# Nanobody variants against coenzyme PQQ synthesis protein D

## The starting interface

The starting design is a nanobody (VHH) that lays its CDR3 loop across coenzyme PQQ synthesis protein D from the Terrabacteria group. All structures are computed, and each ranking reflects a prediction about the interface, with no affinity measured.

Target sequence: MKIKIKEGFLLRKVAGDHVVVPVGEAGKVFHGMIRLNDTGAFLWEQCRKETTKEQVLQAMAEKYEVDESVAADDLDRFLQQLRNAEILEETNE

Starting design: QVQLVETGGGLVQPGGSLRLSCTASGFTSTISYSNWVRQAPGKGLEWLSSIDDRSGSTLYADSVKGRFTISRDNAKNTLYLQMNSLQPDDTAVYFCAKAVTESPLMEGIYWGQGTQVTVSS

Folding the sequences together gives this model.
């Protein structure tokens, strides 16, 4: 399963928070914005280009000293929220 | 798809009342906060009221306190704004906005297309 965040979303750091806003055509169909903490911004950047859940989890394990099951659960919830907002592209491979 | 739809706007005379509804669909997680905001012609967005969807605690802007009441029906996934004692300067497009958290890493904030309220003689 290959995953990628759709085009048209800009990530900025504002007052210690990370904020994602839609730009261009994405702004016409996505009525909202996303706030991310530091870890969320890291995962966002991992998913900005085509990747896999396994590769993202590996990147988390290399960056953080965190229990593997907690990291996997956090990633699953992160990806599900992106799916619910329809900003995640998924391709079977 | 996450979607919010505002309804219940219309034309009303000064001193009148309206109840706005906001129906949520496509949310698979607990909504953290629900809000009403408005935009008057040629003006920016003005926050009016919030409700904490877990505790039920409410907050109001001074401009509407005592006249507007936010409430919800979780069984119907519907947020309400009861507006009483409406005046011409309440004329605006009214939006509901909801914050959604499924992950401790991310908060999504969504809004609908809005519903027009016009207060005129």
């Amino acid at each position: 399963m290959k995953i990628k965040i759709k085009e048209g979303f800009l990530l900025r750091k504002v007052a210690g928070d990370h904020v994602v806003v839609p730009v261009g055509e994405a702004g016409k169909v996505f009525h909202g914005m996303i706030r991310l903490n530091d870890t969320g911004a890291f995962l966002w950047e991992q998913c900005r280009k085509e990747t896999t859940k396994e590769q993202v989890l590996q990147a988390m394990a290399e960056k953080y000293e965190v229990d593997e099951s907690v990291a996997a659960d956090d990633l699953d919830r992160f990806l599900q929220q992106l799916r619910n907002a329809e900003i995640l592209e998924e391709t079977n491979e | 798809q996450v979607q919010l739809v505002e309804t219940g706007g219309g034309l009303v005379q000064p001193g009148g009342s309206l109840r706005l509804s906001c129906t949520a669909s496509g949310f698979t997680s607990t909504i953290s906060y629900s809000n009403w905001v408005r935009q008057a012609p040629g003006k920016g967005l003005e926050w009016l009221s919030s409700i904490d969807d877990r505790s039920g605690s409410t907050l109001y802007a001074d401009s509407v306190k005592g006249r507007f009441t936010i409430s919800r029906d979780n069984a119907k996934n519907t947020l309400y704004l009861q507006m009483n004692s409406l005046q011409p300067d309440d004329t605006a497009v009214y939006f509901c906005a909801k914050a959604v958290t499924e992950s401790p890493l991310m908060e999504g904030i969504y809004w609908g297309q809005g519903t027009q309220v016009t207060v005129s003689s």

Residues are numbered sequentially along each chain, without an antibody numbering scheme. The backbones of binder Leu105, Glu107, Ile109 and Trp111 hydrogen-bond to those of target Asn37, Arg35, Met33 and His31, respectively. Binder Leu105 and Met106 reach toward the target's helices, while Val100, Glu102 and Ser103 gather around target Gln81. In CDR1, binder Thr28 hydrogen-bonds to target Asn84.

## CDR3 between the target's strand and helices

With p.Met106Leu, the design ranks far worse than the start. Binder Met106 lies among target Ile34 and Leu36 on the strand and Phe78, Gln81 and Leu82 on a helix. Leucine is also hydrophobic, but shorter and branched, and the variant has no reliably predicted pose. This pocket may need methionine's reach and flexibility.

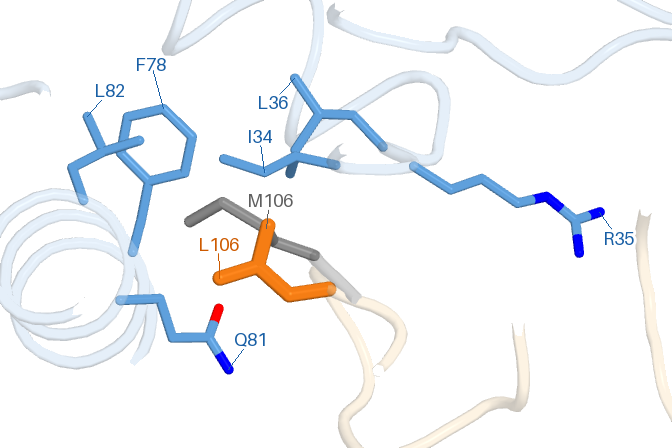
Replacement p.Met106Leu, with the old side chain gray, the new one orange and target residues including Ile34, Leu36 and Phe78 blue. Dashes in these pictures mark polar contacts in a single prediction; the text follows the consensus of the predictions, so the two can differ.

An aromatic replacement at the same site, p.Met106Phe, also ranks far below the start. The binder's placement becomes uncertain, perhaps because a rigid ring cannot follow methionine's path between strand and helix.

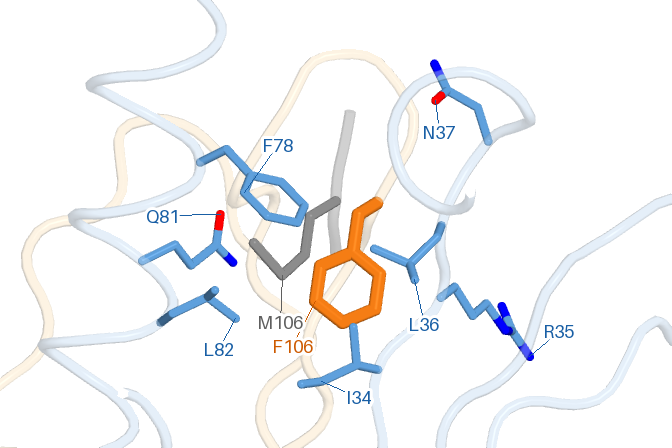
Replacement p.Met106Phe, overlaid on the earlier pose, among target Ile34, Leu36, Phe78 and Leu82.

Predicted binding is reduced by p.Val100Ser. Binder Val100 hydrogen-bonds to target Gln81 through its backbone, which serine could also do, yet no dependable pose emerges. The contacts do not explain this, though branched valine may help shape the loop.

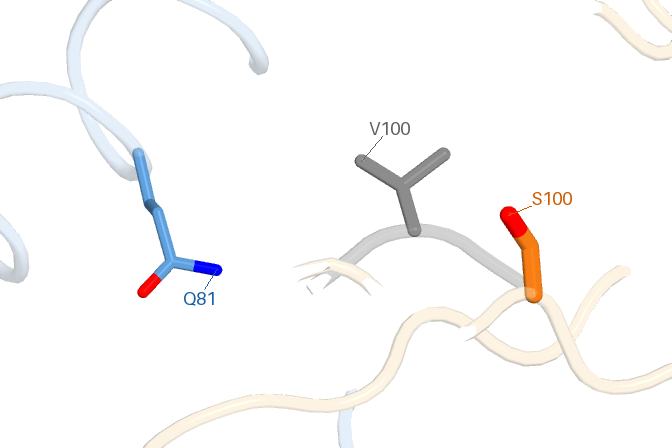
Replacement p.Val100Ser beside target Gln81.

The variant p.Ser103His ranks far lower than the start. Binder Ser103 rests against target Arg77 and makes a backbone hydrogen bond to target Gln81. Histidine leaves the complex poorly defined, plausibly because its ring needs more room than the helix allows.

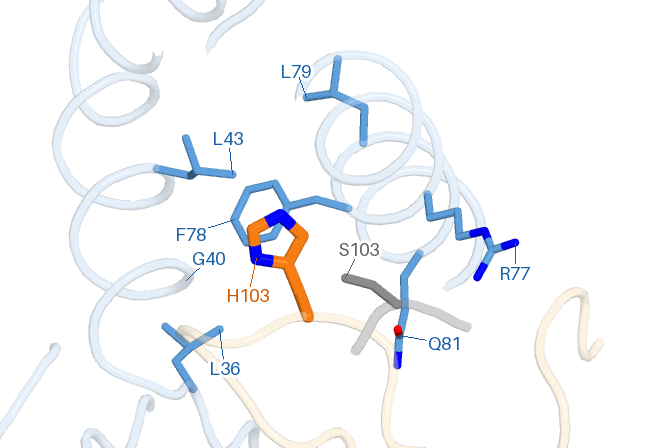
Replacement p.Ser103His, superimposed on the earlier pose, near target Arg77, Phe78 and Gln81.

Together, p.Pro104Asn/p.Ile109Leu/p.Tyr110Leu are expected to hurt binding greatly. In the start, binder Pro104 only grazes the target, Ile109 lies against target Met33 and Arg35, and Tyr110 meets target Phe30 and Ala85. The variant cannot be placed with confidence, and no single replacement can be blamed.

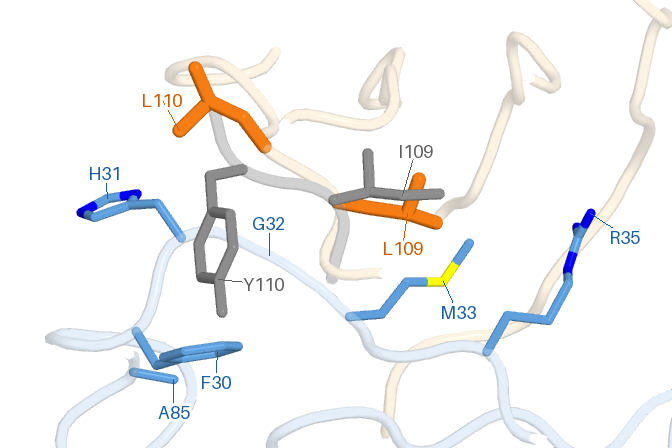
Replacements p.Ile109Leu/p.Tyr110Leu with target Phe30, Met33, Arg35 and Ala85.

With p.Leu105Gly, predicted binding is sharply reduced. Binder Leu105 contacts target Asn37, Thr39, Leu43 and Phe78. Glycine removes that side chain and loosens the backbone, and either effect could account for the lack of a settled pose. The start remains the running best.

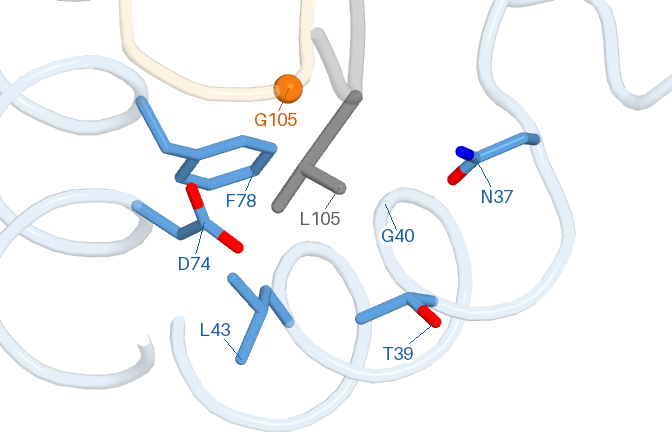
Replacement p.Leu105Gly, laid over the earlier pose, near target Asn37, Thr39, Leu43 and Phe78.

## The helix-facing part of CDR3, and CDR1

The replacement p.Glu102Asp ranks far better and becomes the running best. Binder Glu102 leans on target Gln81 and hydrogen-bonds to target Asn84. Aspartate gives up these contacts, keeps the backbone bond to target Gln81 and adds one to target Arg77. Binder Ser103 now rests on target Gln81 and binder Pro104 on target Arg77, although binder Trp111 loses its packing against target His31. The shorter acid may let the loop settle closer to the helix.

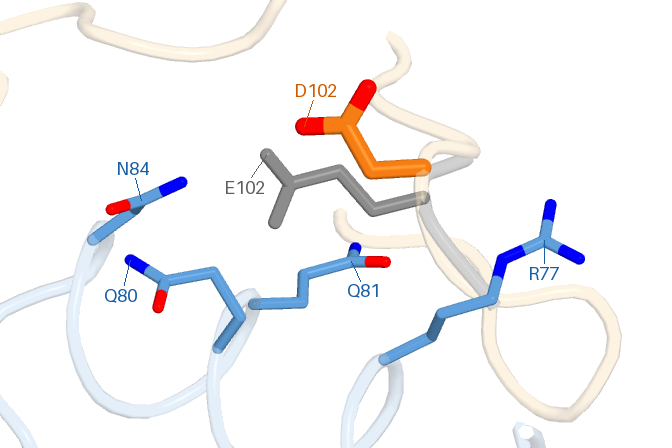
Replacement p.Glu102Asp alongside target Arg77, Gln80, Gln81 and Asn84.

In CDR1, p.Ile31Asn leaves predicted binding essentially unchanged and is not carried forward. Neither side chain keeps a steady contact with the target, which fits this tolerance. Binder Trp111 regains its packing against target His31 without evident benefit.

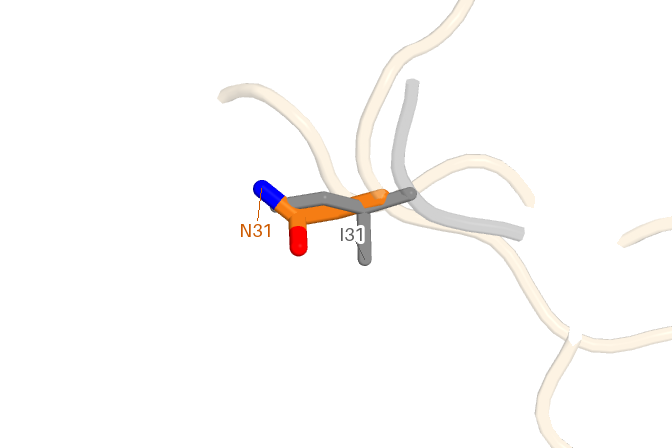
Replacement p.Ile31Asn, with no target residue near enough to be drawn.

Back in CDR3, p.Ser103Leu ranks far worse than the running best. Serine fits against target Arg77 and Gln81, whereas leucine yields no trustworthy pose. Together with the histidine result, this suggests little room for bulk, though serine's hydroxyl may matter too.

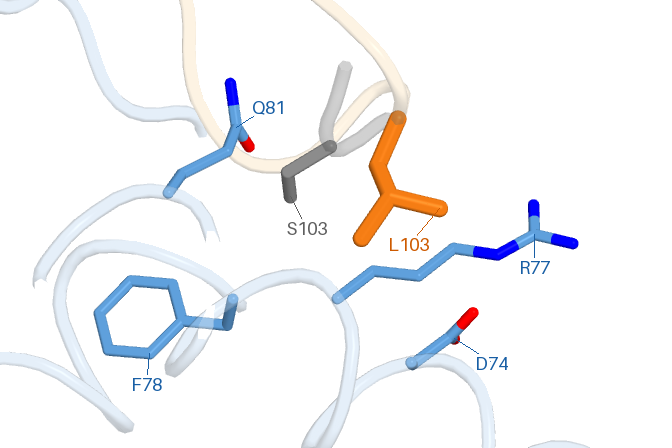
Replacement p.Ser103Leu near target Asp74, Arg77, Phe78 and Gln81.

The replacement p.Pro104Glu is expected to hurt. It trades proline's contact with target Arg77 for a backbone hydrogen bond to target Asn37. Binder Ser103 stops packing against target Gln81, while binder Trp111 regains packing with target His31. Losing proline's rigidity, or placing an acid near target Asp74, could be the cost.

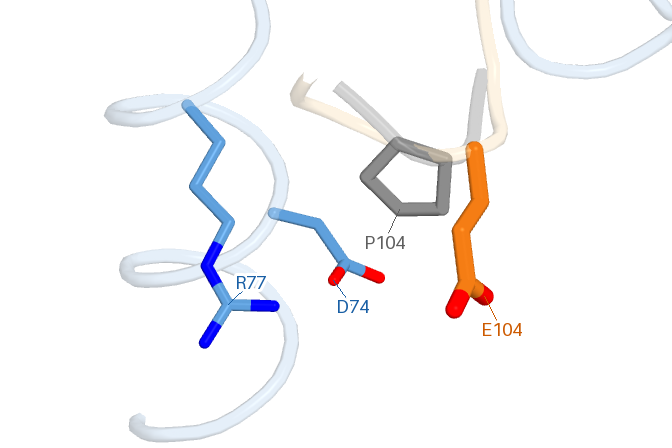
Replacement p.Pro104Glu with target Asp74 and Arg77.

## The strand pairing and the surface around target Gln81

The combination p.Leu105His/p.Ile109Met/p.Tyr110Leu ranks far lower. In the running best, binder Leu105 meets target Asn37, Thr39 and Phe78, binder Ile109 meets target Met33 and Arg35, and binder Tyr110 meets target Phe30. The variant's pose is too uncertain to show new contacts. Both combinations containing p.Tyr110Leu fare badly, but neither isolates it.

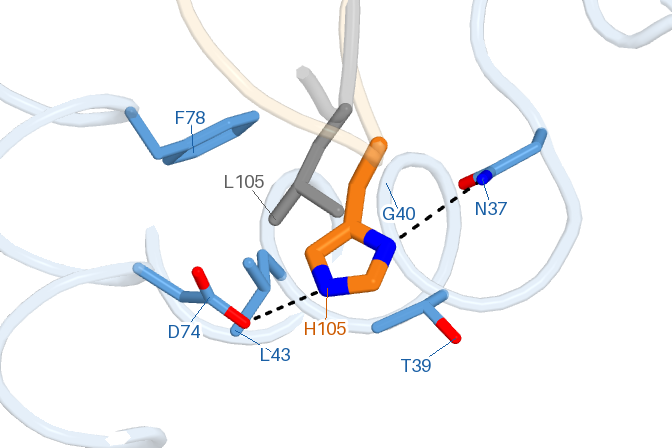
Replacement p.Leu105His among target Asn37, Thr39, Leu43 and Phe78.

Predicted binding is improved by p.Gly108Ile, which joins Asp102 in the running best. Glycine only skims target Met33, Ile34 and Gln81. Isoleucine settles against target Phe30, Ile34 and Gln81, probably filling a largely hydrophobic gap between strand and helix. Binder Gln1 also gains a hydrogen bond to the backbone of target Val29.

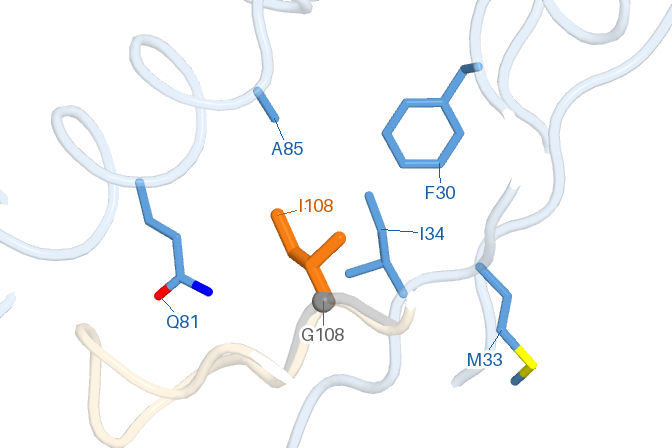
Replacement p.Gly108Ile among target Phe30, Met33, Ile34 and Gln81.

Against this running best, p.Asp102Asn ranks worse. Asparagine touches target Gln81, but the backbone hydrogen bonds to that residue from binder positions 100, 102 and 103 disappear, as does binder Pro104's contact with target Arg77. Binder Pro104 and Met106 gain backbone bonds to target Asn37 and Gln81, respectively, and binder Leu105 reaches target Asp74. Removing the charge appears to shift the loop into a less favorable register.

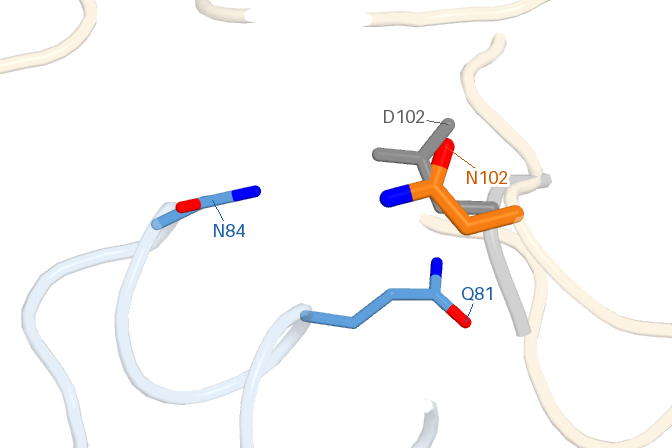
Replacement p.Asp102Asn beside target Gln81 and Asn84.

With p.Tyr110Arg, predicted binding is reduced. Arginine retains the contact with target Phe30 and hydrogen-bonds to the backbone of target Ala85. Other gains include a bond from binder Ser29 to target Asn84. However, binder Asp102 and Ser103 lose their backbone bonds to target Gln81, and binder Gln1 its bond to target Val29. An aromatic ring may seat the loop better.

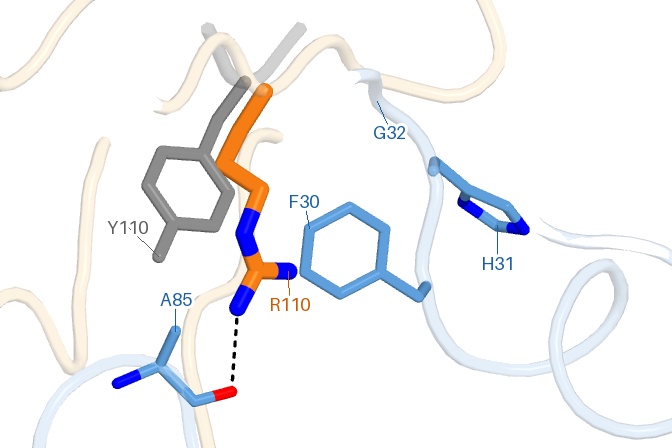
Replacement p.Tyr110Arg near target Phe30, His31 and Ala85.

The variant p.Ile109Trp ranks about level with the running best, and Ile109 stays. Both residues pair with the backbone of target Met33 and lie against that residue. The site seems to have room for a large ring without rewarding it.

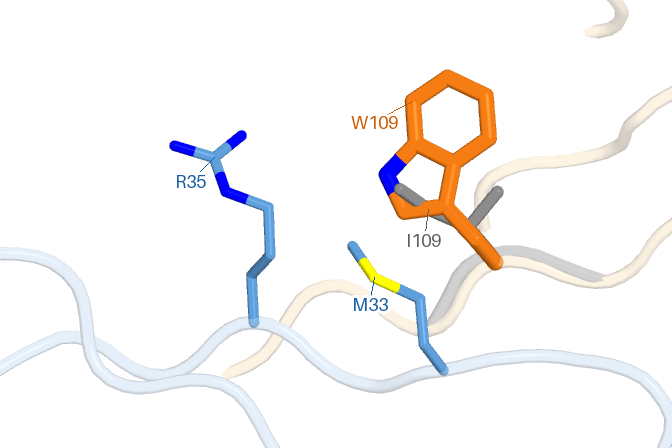
Replacement p.Ile109Trp with target Met33 and Arg35.

The design ranks lower with p.Asp102Gln. Glutamine keeps the backbone bond to target Gln81, adds packing against it and hydrogen-bonds to target Asn84, just as the original glutamate does. These extra contacts do not explain the decline. Since aspartate outranks glutamate, asparagine and glutamine, both short length and negative charge probably matter.

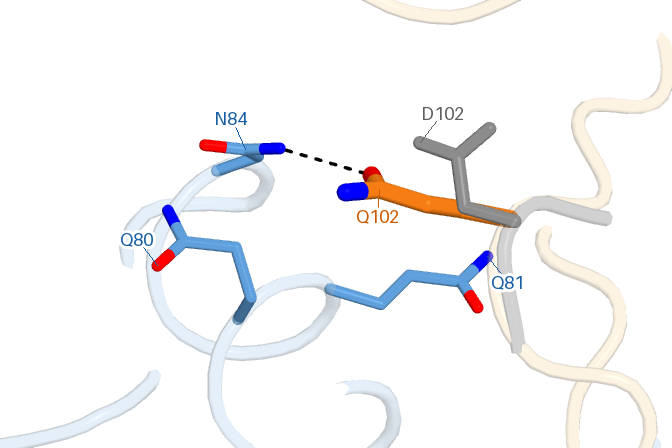
Replacement p.Asp102Gln alongside target Gln80, Gln81 and Asn84.

## The pocket among the helices and the interface edges

The combination p.Thr28Lys/p.Leu105Tyr/p.Glu107Ile ranks higher and becomes the running best. Binder Tyr105 keeps leucine's contacts with target Asn37, Thr39 and Phe78 and extends to target Gly40, Leu43, Met60 and Asp74, hydrogen-bonding to the last. A ring with a polar tip plausibly suits a hydrophobic pocket bordered by an acid.

Binder Lys28 rests against target Asn84 in place of threonine's hydrogen bond. Binder Ile107 keeps the backbone pairing with target Arg35 but gives up the salt bridge. Among other shifts, target Gln81 gains a backbone bond from binder Met106 and loses the one from Asp102. The tyrosine is a likely contributor, but its effect is not isolated.

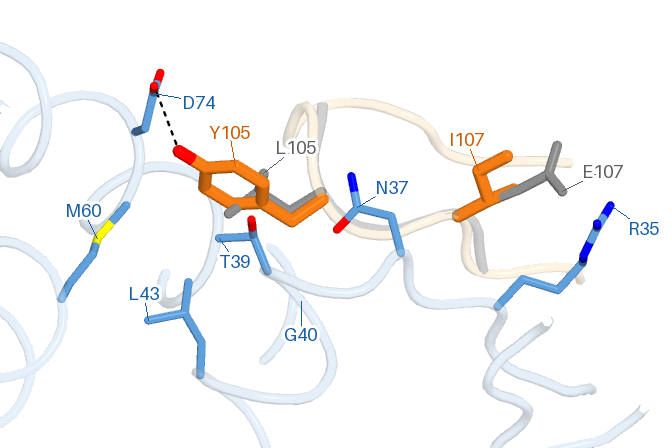
Replacements p.Leu105Tyr/p.Glu107Ile with target Arg35, Asn37, Leu43, Met60 and Asp74.

Predicted binding is greatly reduced by p.Lys28Gly/p.Ser103Gly/p.Ile107Glu. Binder Gly28 loses touch with target Asn84. Binder Gly103 only brushes target Arg77, where serine contacts target Arg77, Phe78 and Gln81. Binder Tyr105 also loses its hydrogen bond to target Asp74. Restoring the salt bridge from binder Glu107 to target Arg35 does not rescue the variant, nor do added contacts at binder Gln1 and Asp102. The glycines may loosen the loops, but the effects cannot be separated.

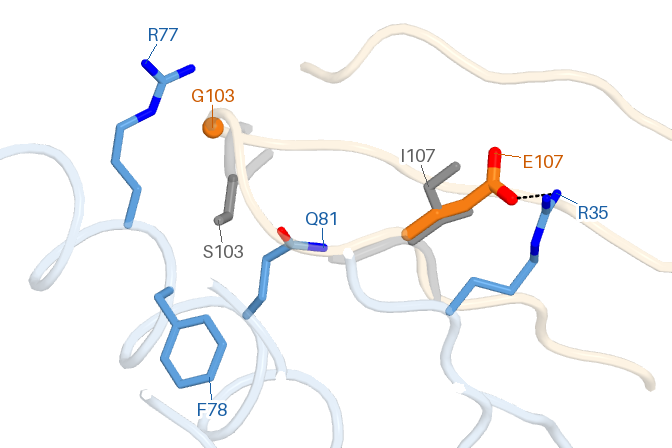
Replacements p.Ser103Gly/p.Ile107Glu near target Arg35, Arg77, Phe78 and Gln81.

The variant p.Tyr110Val ranks worse than the running best. Valine still touches target Phe30, and binder Val2 and Trp111 gain packing against target Phe30 and His31, respectively. Binder Ser103, however, loses contact with target Arg77. As with arginine, the effect reaches along CDR3, suggesting that tyrosine helps position the whole loop.

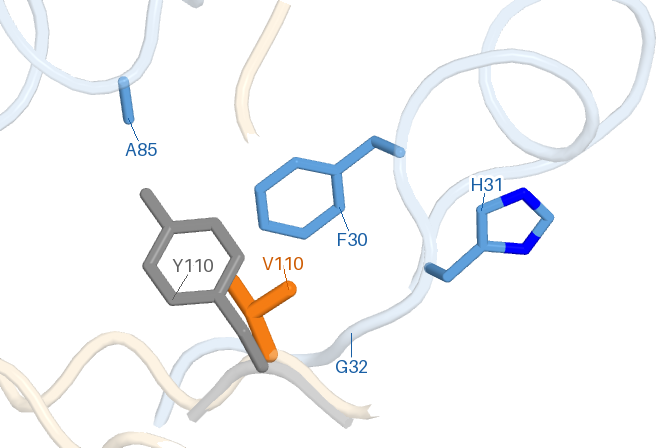
Replacement p.Tyr110Val beside target Phe30, His31 and Ala85.

## The interface as a whole

The best design overall carries p.Thr28Lys/p.Glu102Asp/p.Leu105Tyr/p.Glu107Ile/p.Gly108Ile. It ranks far above the start, and its interface is predicted with confidence.

Final design: QVQLVETGGGLVQPGGSLRLSCTASGFKSTISYSNWVRQAPGKGLEWLSSIDDRSGSTLYADSVKGRFTISRDNAKNTLYLQMNSLQPDDTAVYFCAKAVTDSPYMIIIYWGQGTQVTVSS

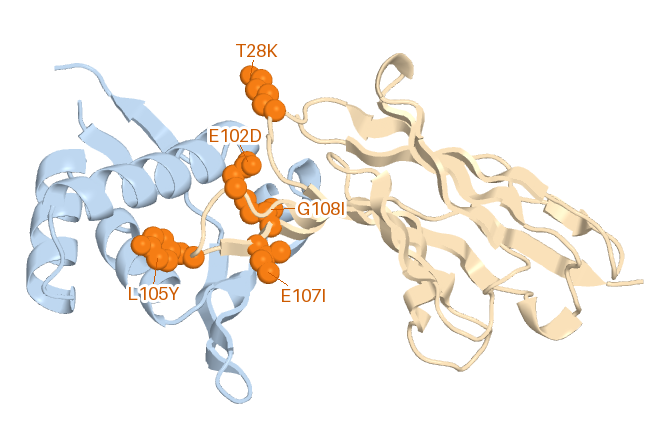
The final complex, with the target pale blue, the binder pale orange and side chains that differ from the start as orange spheres.

The predictions favor a CDR3 that pairs its backbone with the target from His31 to Asn37 and fills the hydrophobic space beside that strand. On the binder, this means flexible methionine at 106, isoleucine at 108 and tyrosine at 110. Position 105 appears to need a substantial, mostly hydrophobic side chain, with tyrosine favored in the company of Lys28 and Ile107. Facing the helix that carries target Arg77 and Gln81, the preferred binder residues are branched Val100, short acidic Asp102, small Ser103 and rigid Pro104.

Binder position 31 tolerates asparagine and 109 tolerates tryptophan, and the best design does without a salt bridge at 107. The predictions disfavor leucine or phenylalanine at 106, bulk at 103, glycine at 105, longer or neutral counterparts of Asp102, and arginine or valine at 110. They also caution against gaining a peripheral hydrogen bond at the expense of the loop's fit around target Gln81.